# Substitutions in a minibinder against a fibronectin type III-like domain

The target was a fibronectin type III-like domain-containing protein from a Bacteroidota bacterium.

Target sequence: MFGKEVLKAEIEVSNSGSRTGEEVVQLYIGFKNSRVDRPVKLLRGFQKVELHPGEKAQVKFEIPVEELAWYNPEAAQWEIEEMKYELYLGSSSAEADLSSSTFNYTNSVALPGNQE

Starting binder sequence: SPYSKYGEYGYYGQAFGAFLLKRARERGDLEEFKEFLRENPSITPERLREEIEAYESSLAYYRKYNIPGREEEIRLIEEFLEVLREALREKLQ

Here is the predicted structure of the unmutated complex.
Amino acid sequence: MFGKEVLKAEIEVSNSGSRTGEEVVQLYIGFKNSRVDRPVKLLRGFQKVELHPGEKAQVKFEIPVEELAWYNPEAAQWEIEEMKYELYLGSSSAEADLSSSTFNYTNSVALPGNQE
Amino acid sequence: SPYSKYGEYGYYGQAFGAFLLKRARERGDLEEFKEFLRENPSITPERLREEIEAYESSLAYYRKYNIPGREEEIRLIEEFLEVLREALREKLQ
């Protein structure tokens, strides 16, 4: 069985208002440190939650790390850059409205192109 | 360096958004995902254009290098592009 490493991320959301509401938590991964021309960030996660007044919830995402990969045409292989990635979580796509952090990726597992 | 900041946007050929669409389908919340893209005010036309451009570049990259074994991912990218384009059209109305 192919073992797949996942990026795990979570955020606590709460309803401090007086009415039940729905919130869509968005996860973006950023590539600002890439040596390859990649998008600044891409939407990688979506999760809708409904919260009653005063309610809190932990919203969790699991993203296969193979989704970080790029195809290196010189090596004819899929590779994951060993670099610092950005992780953005929140209810808006604007960077100023997102909670941000970073993570490092090292030590690749076998990539899908190499197992097919 | 084999990399350039111009014309290299499609260098990265992984179908990130296509997996998002696939996961939404598998969870049974595909219609909620499409509605989110279409109606949520935080998903701006500019956000949608950035996603569309990235996946168009990925598709072009797959074709440029004739990358083997990724036919399902190509179909998922094409499907996701249609979802994104429809959402963009509706937001511009």

All structures and changes in binding described here came from computation, and none was measured.

1. When G13F, A54L and Y61I were made in the starting binder, predicted binding went down. The binder's Tyr61 had packed against target Tyr71 and hydrogen-bonded to its backbone, which an isoleucine side chain cannot do, while Gly13 and Ala54 had only grazed the target. The variant could not be placed reliably, and the loss could not be assigned to any one substitution.

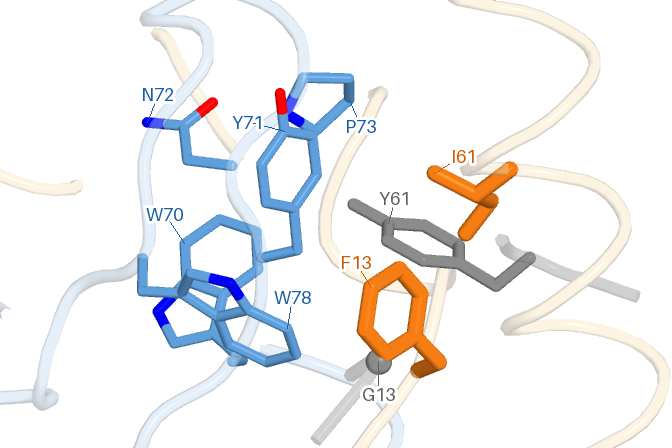
G13F and Y61I near target Trp70, Tyr71, Pro73 and Trp78, with old side chains in gray, new ones in orange and target residues in blue. The close-ups each come from a single predicted structure, whose polar contacts are dashed; the description keeps to bonds found in a majority of the models.

2. With Q14A, the binder's modelled hold on the target tightened, and this variant became the parent. Gln14, in a binder loop, had brushed target Ala69 and Trp78, whereas alanine made no lasting contact. The binder's Phe16 and Ser42 also lost interactions, so the contacts did not explain the gain.

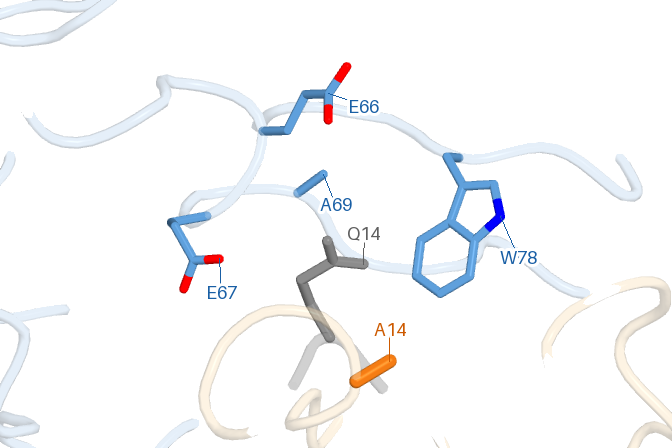
Q14A beside target Glu66, Glu67, Ala69 and Trp78.

3. E51M on the binder lowered predicted binding relative to the parent. Glu51, in the binder's third helix, had rested against target Leu42 and Leu43 and hydrogen-bonded to the Leu43 backbone. Methionine kept none of this, the binder shifted, and its Arg47 lost a hydrogen bond to the backbone of target Lys41. A bond gained between binder Arg27 and the backbone of target Phe46 apparently did not compensate.

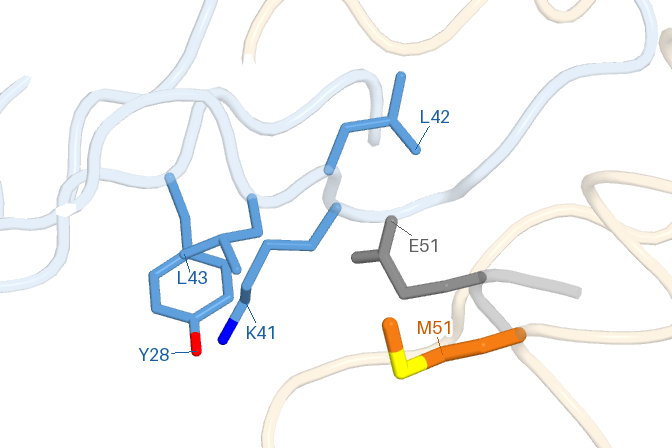
E51M with target Tyr28, Lys41, Leu42 and Leu43.

4. The variant carrying I43L, A54F and Y65M was expected to bind far less strongly. In the parent, Ala54 and Tyr65 lay against target Pro39 and Pro73, respectively, and Ile43 skimmed target Gln26 and Tyr28. No dependable arrangement emerged for the variant. Crowding at position 54 or loss of ring-on-proline packing at position 65 could have contributed, but neither was tested alone.

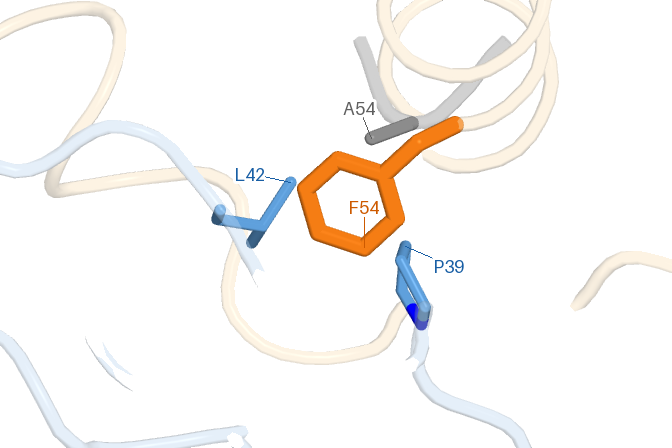
A54F next to target Pro39 and Leu42.

5. When A15G was made in the binder, computed binding stayed about level, and the parent was kept. Neither residue at this loop position contacted the target consistently, suggesting that the methyl group contributed little in this parent.

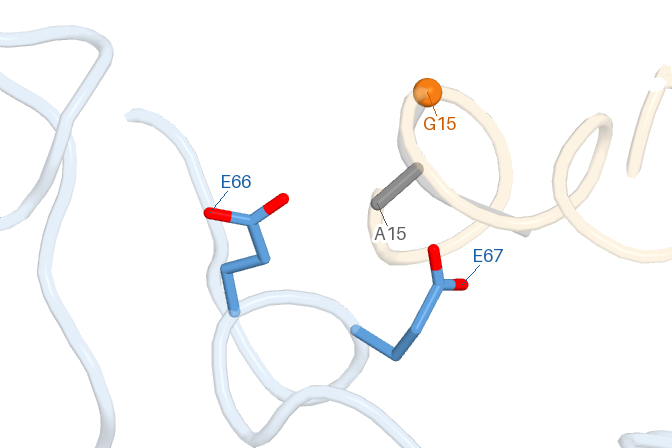
A15G near target Glu66 and Glu67.

6. With Y6R, G10F and E51W, the binder's predicted hold loosened greatly. Its Tyr6 had made no stable target contact, and its Gly10 had only approached target Asp37. The variant's placement was uncertain. Removal of the Glu51 carboxylate was a plausible cause, given the E51M result, although the loop substitutions could have added to the loss.

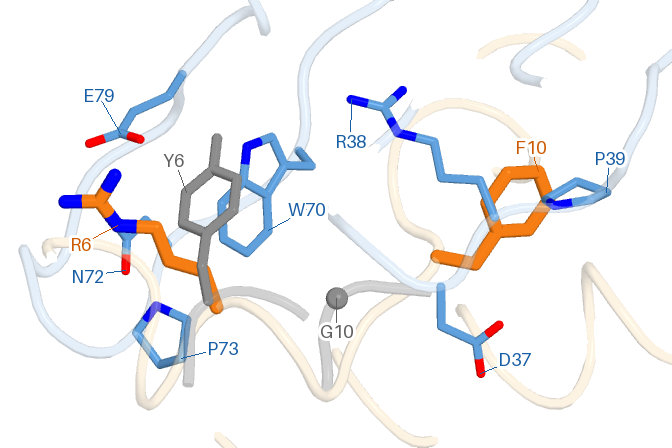
Y6R and G10F laid onto the parent's pose, with target Asp37, Arg38, Pro39 and Trp70.

7. E51F on the binder brought modelled binding below that of the parent. Like methionine, phenylalanine failed to settle against target Leu42 and Leu43, the binder moved, and its Arg47 lost the bond to the backbone of target Lys41. Despite the neighbouring leucines, this site appeared to need a hydrogen-bond acceptor for the target backbone more than additional hydrophobic surface.

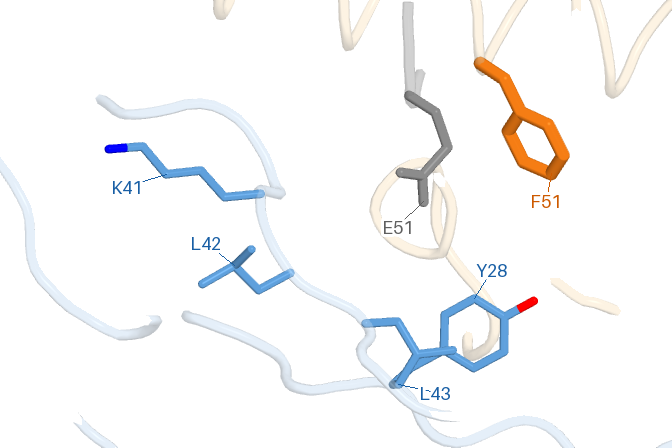
E51F with target Tyr28, Lys41, Leu42 and Leu43.

8. The Y55D variant was predicted to bind much less strongly. Tyr55, in the binder's third helix, touched target Arg44 only lightly in the parent, yet its replacement left no reliable model of the complex. So slight a contact did not explain the loss. Aspartate might seem a good partner for arginine, but it is short and a poor helix former, and the ring may have supported the binder's own packing.

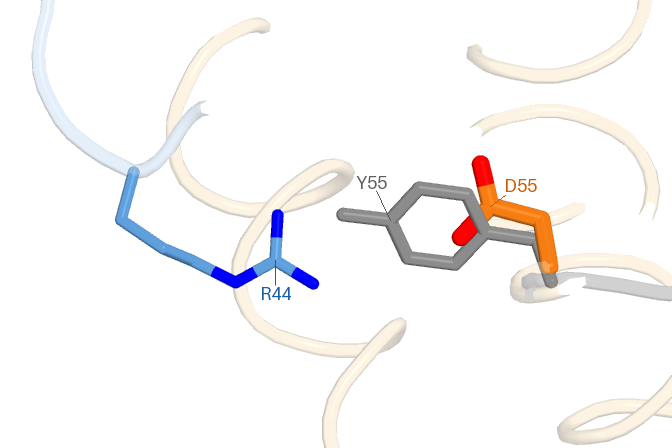
Y55D beside target Arg44.

9. When G7D was introduced, predicted binding to the target fell. The binder's loop residue Gly7 had grazed target Val36 and Asp37, whereas aspartate made no persistent contact and the binder changed position. Repulsion from target Asp37 or loss of glycine's backbone freedom could have been responsible.

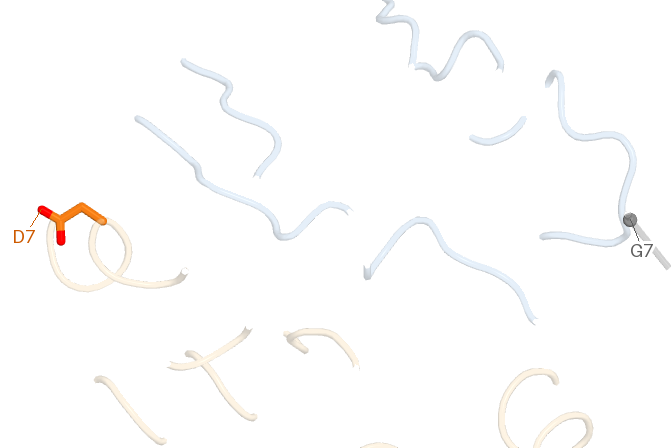
G7D with the parent laid onto the new pose and no target residue near enough to draw.

10. With Y62V, the binder's computed hold was essentially unchanged, and the substitution was not adopted. Tyr62, in the binder's third helix, had leaned on target Trp78, which the shorter valine did not engage. That contact seemed dispensable, perhaps because other binder residues also covered the tryptophan.

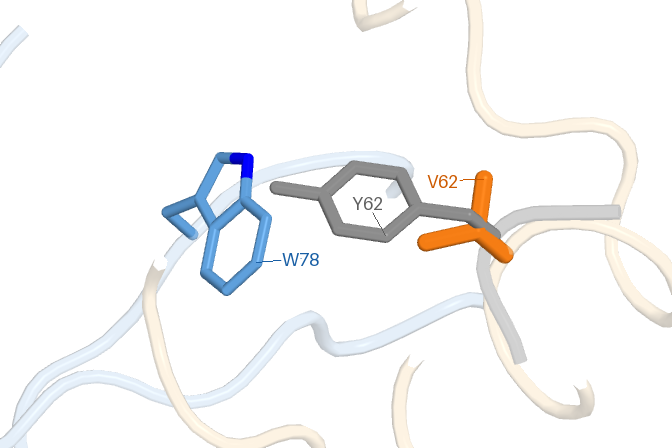
Y62V next to target Trp78.

11. Y6R, S57A and F80Y on the binder raised predicted binding over the parent, and all three were carried forward. Positions 6 and 57 had no consistent target contact before or after, and the new Tyr80, in the binder's fourth helix, just reached target Leu43. Alanine may have stabilized the third helix, but the contacts offered little explanation and no substitution could be credited individually.

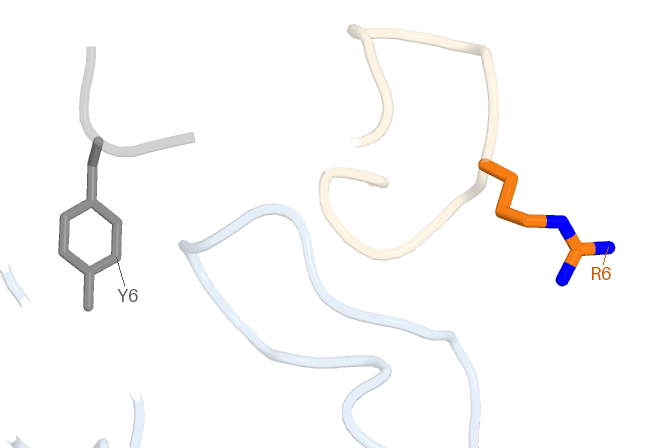
Y6R with the preceding parent laid onto the new pose and no target residue within drawing distance.

12. The variant combining E32R, F33N and E51A was expected to bind far more weakly. The binder's Glu32 had formed a salt bridge with target Lys48, and its Phe33 had packed against target Phe46. The substitutions reversed the charge of the former, made the latter polar and removed the hydrogen-bonding group of binder Glu51. No convincing complex resulted, and the effects could not be separated.

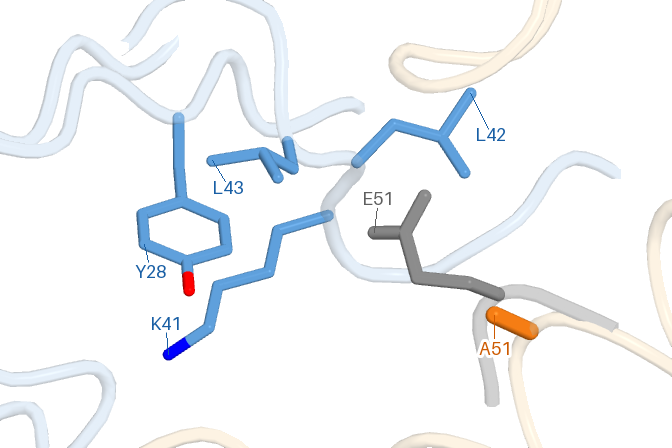
E51A laid onto the parent's pose, with target Tyr28, Lys41, Leu42 and Leu43.

13. When R47V was made in the binder's third helix, modelled binding declined. Arginine had lain against target Tyr28 and hydrogen-bonded to the backbone of target Lys41. Valine scarcely reached the tyrosine, the binder shifted, and its Ala54 lost its packing against target Pro39. Arginine's reach and hydrogen bond apparently outweighed any repulsion from the nearby lysine.

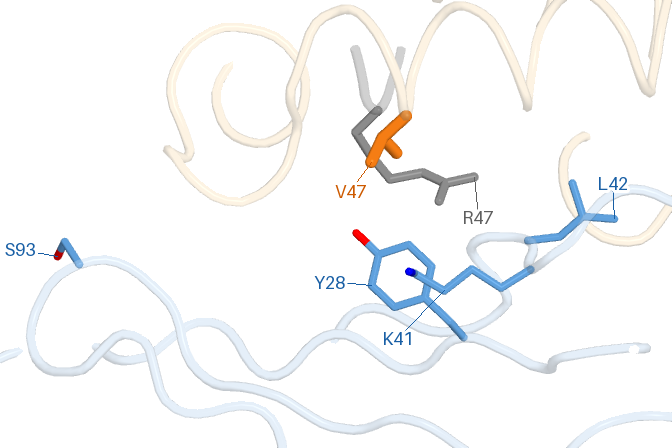
R47V among target Tyr28, Lys41, Leu42 and Ser93.

14. With A14D, F16M and I43S, the binder's predicted hold loosened sharply. In the parent's loops, Ala14 had lightly touched target Asp37, Arg38 and Trp70, Phe16 had rested on target Glu67, and Ile43 had skimmed target Gln26 and Tyr28. The variant had no well-defined position, so the added charge and the reduced hydrophobic bulk both remained possible causes.

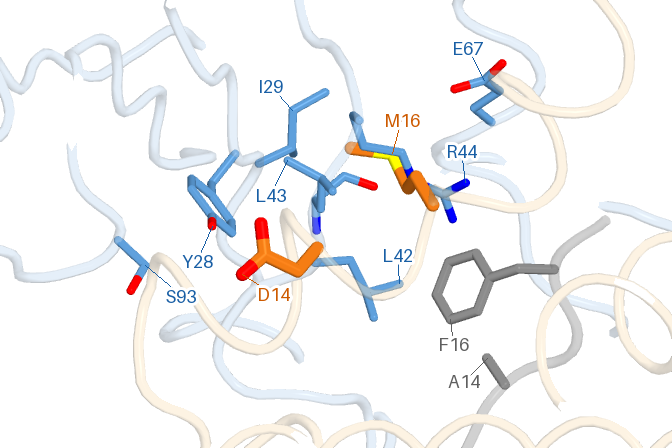
F16M and A14D laid onto the parent's pose, with target Leu42, Leu43, Arg44 and Glu67.

15. F33L on the binder put predicted binding far above that of the parent, and the substitution was retained. Leucine, in the second helix, preserved the packing against target Phe46. Elsewhere, binder Phe19 and Arg47 gained packing against target Arg44 and Lys41, respectively, while binder Glu32 lost its packing and salt bridge with target Lys48. The smaller hydrophobic side chain may have let the binder seat better along this target strand.

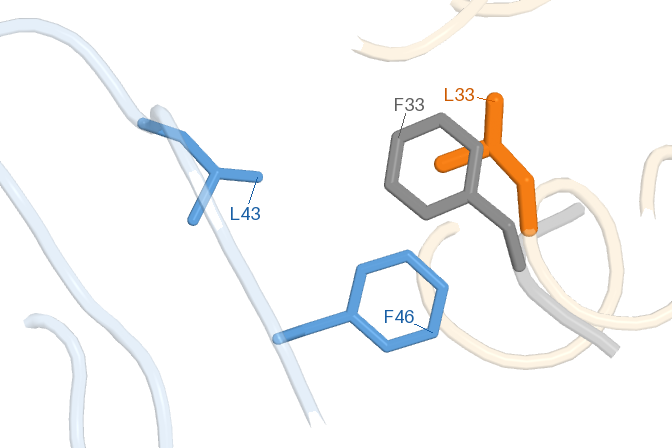
F33L beside target Leu43 and Phe46.

16. The variant with F16L, L20D and E51Y was computed to bind far less strongly. The binder's Phe16 had contacted target Pro39 and Leu42, and its Leu20, in the first helix, had covered target Leu43 and Arg44. No trustworthy placement was found. Putting a charge on this packing surface and again removing binder Glu51 were both plausible causes, though neither was isolated here.

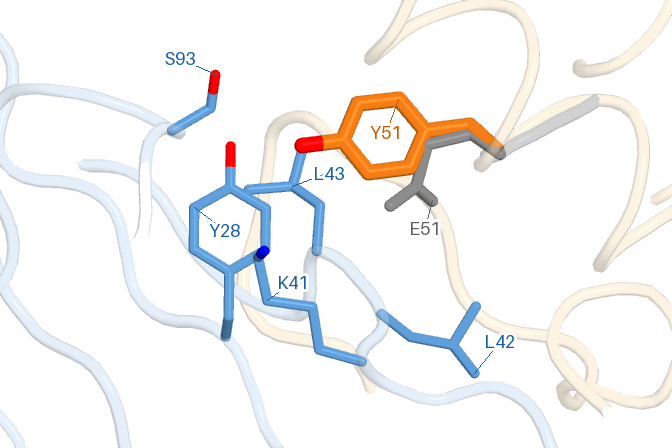
E51Y laid onto the parent's pose, with target Tyr28, Lys41, Leu42 and Leu43.

17. When Y61F was made in the binder, predicted binding stayed roughly where it was, and the parent was kept. Phenylalanine gave up the hydrogen bond to the backbone of target Tyr71 but packed against target Trp70, Tyr71 and Pro73. Binder Tyr9 also gained contact with target Arg35 and Val36, and binder Tyr11 formed a backbone-to-backbone hydrogen bond with target Asp37. These gains may have offset the missing hydroxyl.

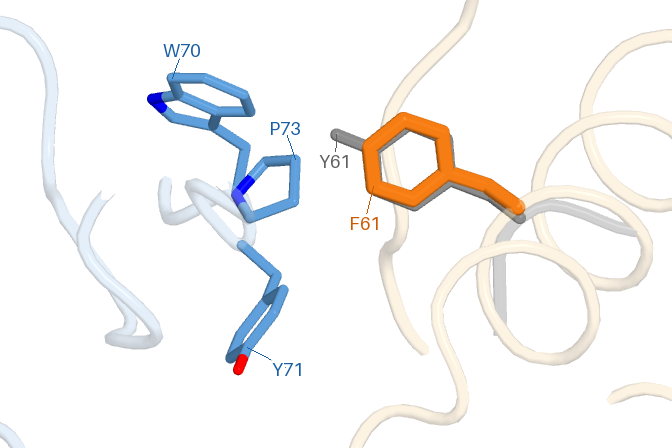
Y61F with target Trp70, Tyr71 and Pro73.

The best design overall was variant 15, which carried Y6R, Q14A, F33L, S57A and F80Y. It was predicted to bind far better than the starting binder, and its interface was modelled with confidence.

Final binder sequence: SPYSKRGEYGYYGAAFGAFLLKRARERGDLEELKEFLRENPSITPERLREEIEAYEASLAYYRKYNIPGREEEIRLIEEYLEVLREALREKLQ

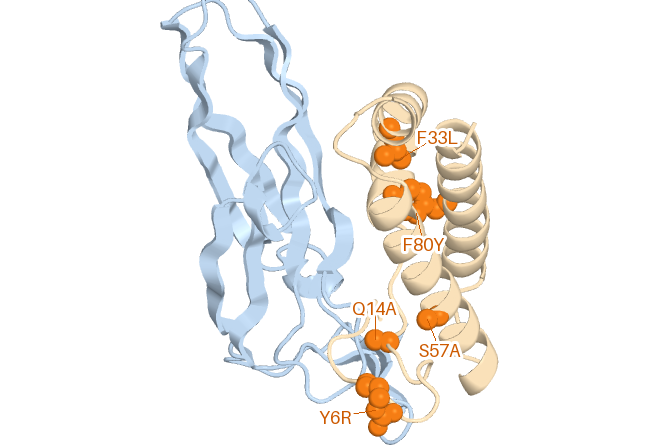
The whole final complex, with the target in pale blue, the binder in pale orange and side chains that differ from the start as orange spheres.

Taken together, the predictions favored a binder whose long polar side chains hydrogen-bonded to the target backbone from Lys41 to Arg44. Binder Arg47 bonded to target Lys41 and binder Glu51 to target Leu43, and every replacement tried at either position weakened predicted binding. Binder Arg23, which was never varied, bonded to the backbone of target Arg44 and formed a salt bridge with target Glu67.

Around these bonds, the favored design placed hydrophobic side chains. Binder Phe16, Phe19, Leu20 and the small Ala54 together covered target Pro39 and Leu42 to Arg44. Binder Leu33 and Phe36 met target Phe46, with leucine strongly preferred to phenylalanine at position 33. Binder Tyr61, Tyr62, Tyr65, Ile67 and Arg70 covered the patch formed by target Tyr71, Pro73 and Trp78, where phenylalanine at position 61 or valine at position 62 was tolerated. Alanine was also preferred to glutamine at binder position 14.

The predictions disfavored hydrophobic replacements for binder Arg47 or Glu51, and aspartate in place of binder Gly7 or Tyr55, even though the latter two made little target contact. Variants that enlarged binder Ala54 or made positions 20 or 33 polar also fared poorly, but those warnings were less certain because each came with other substitutions.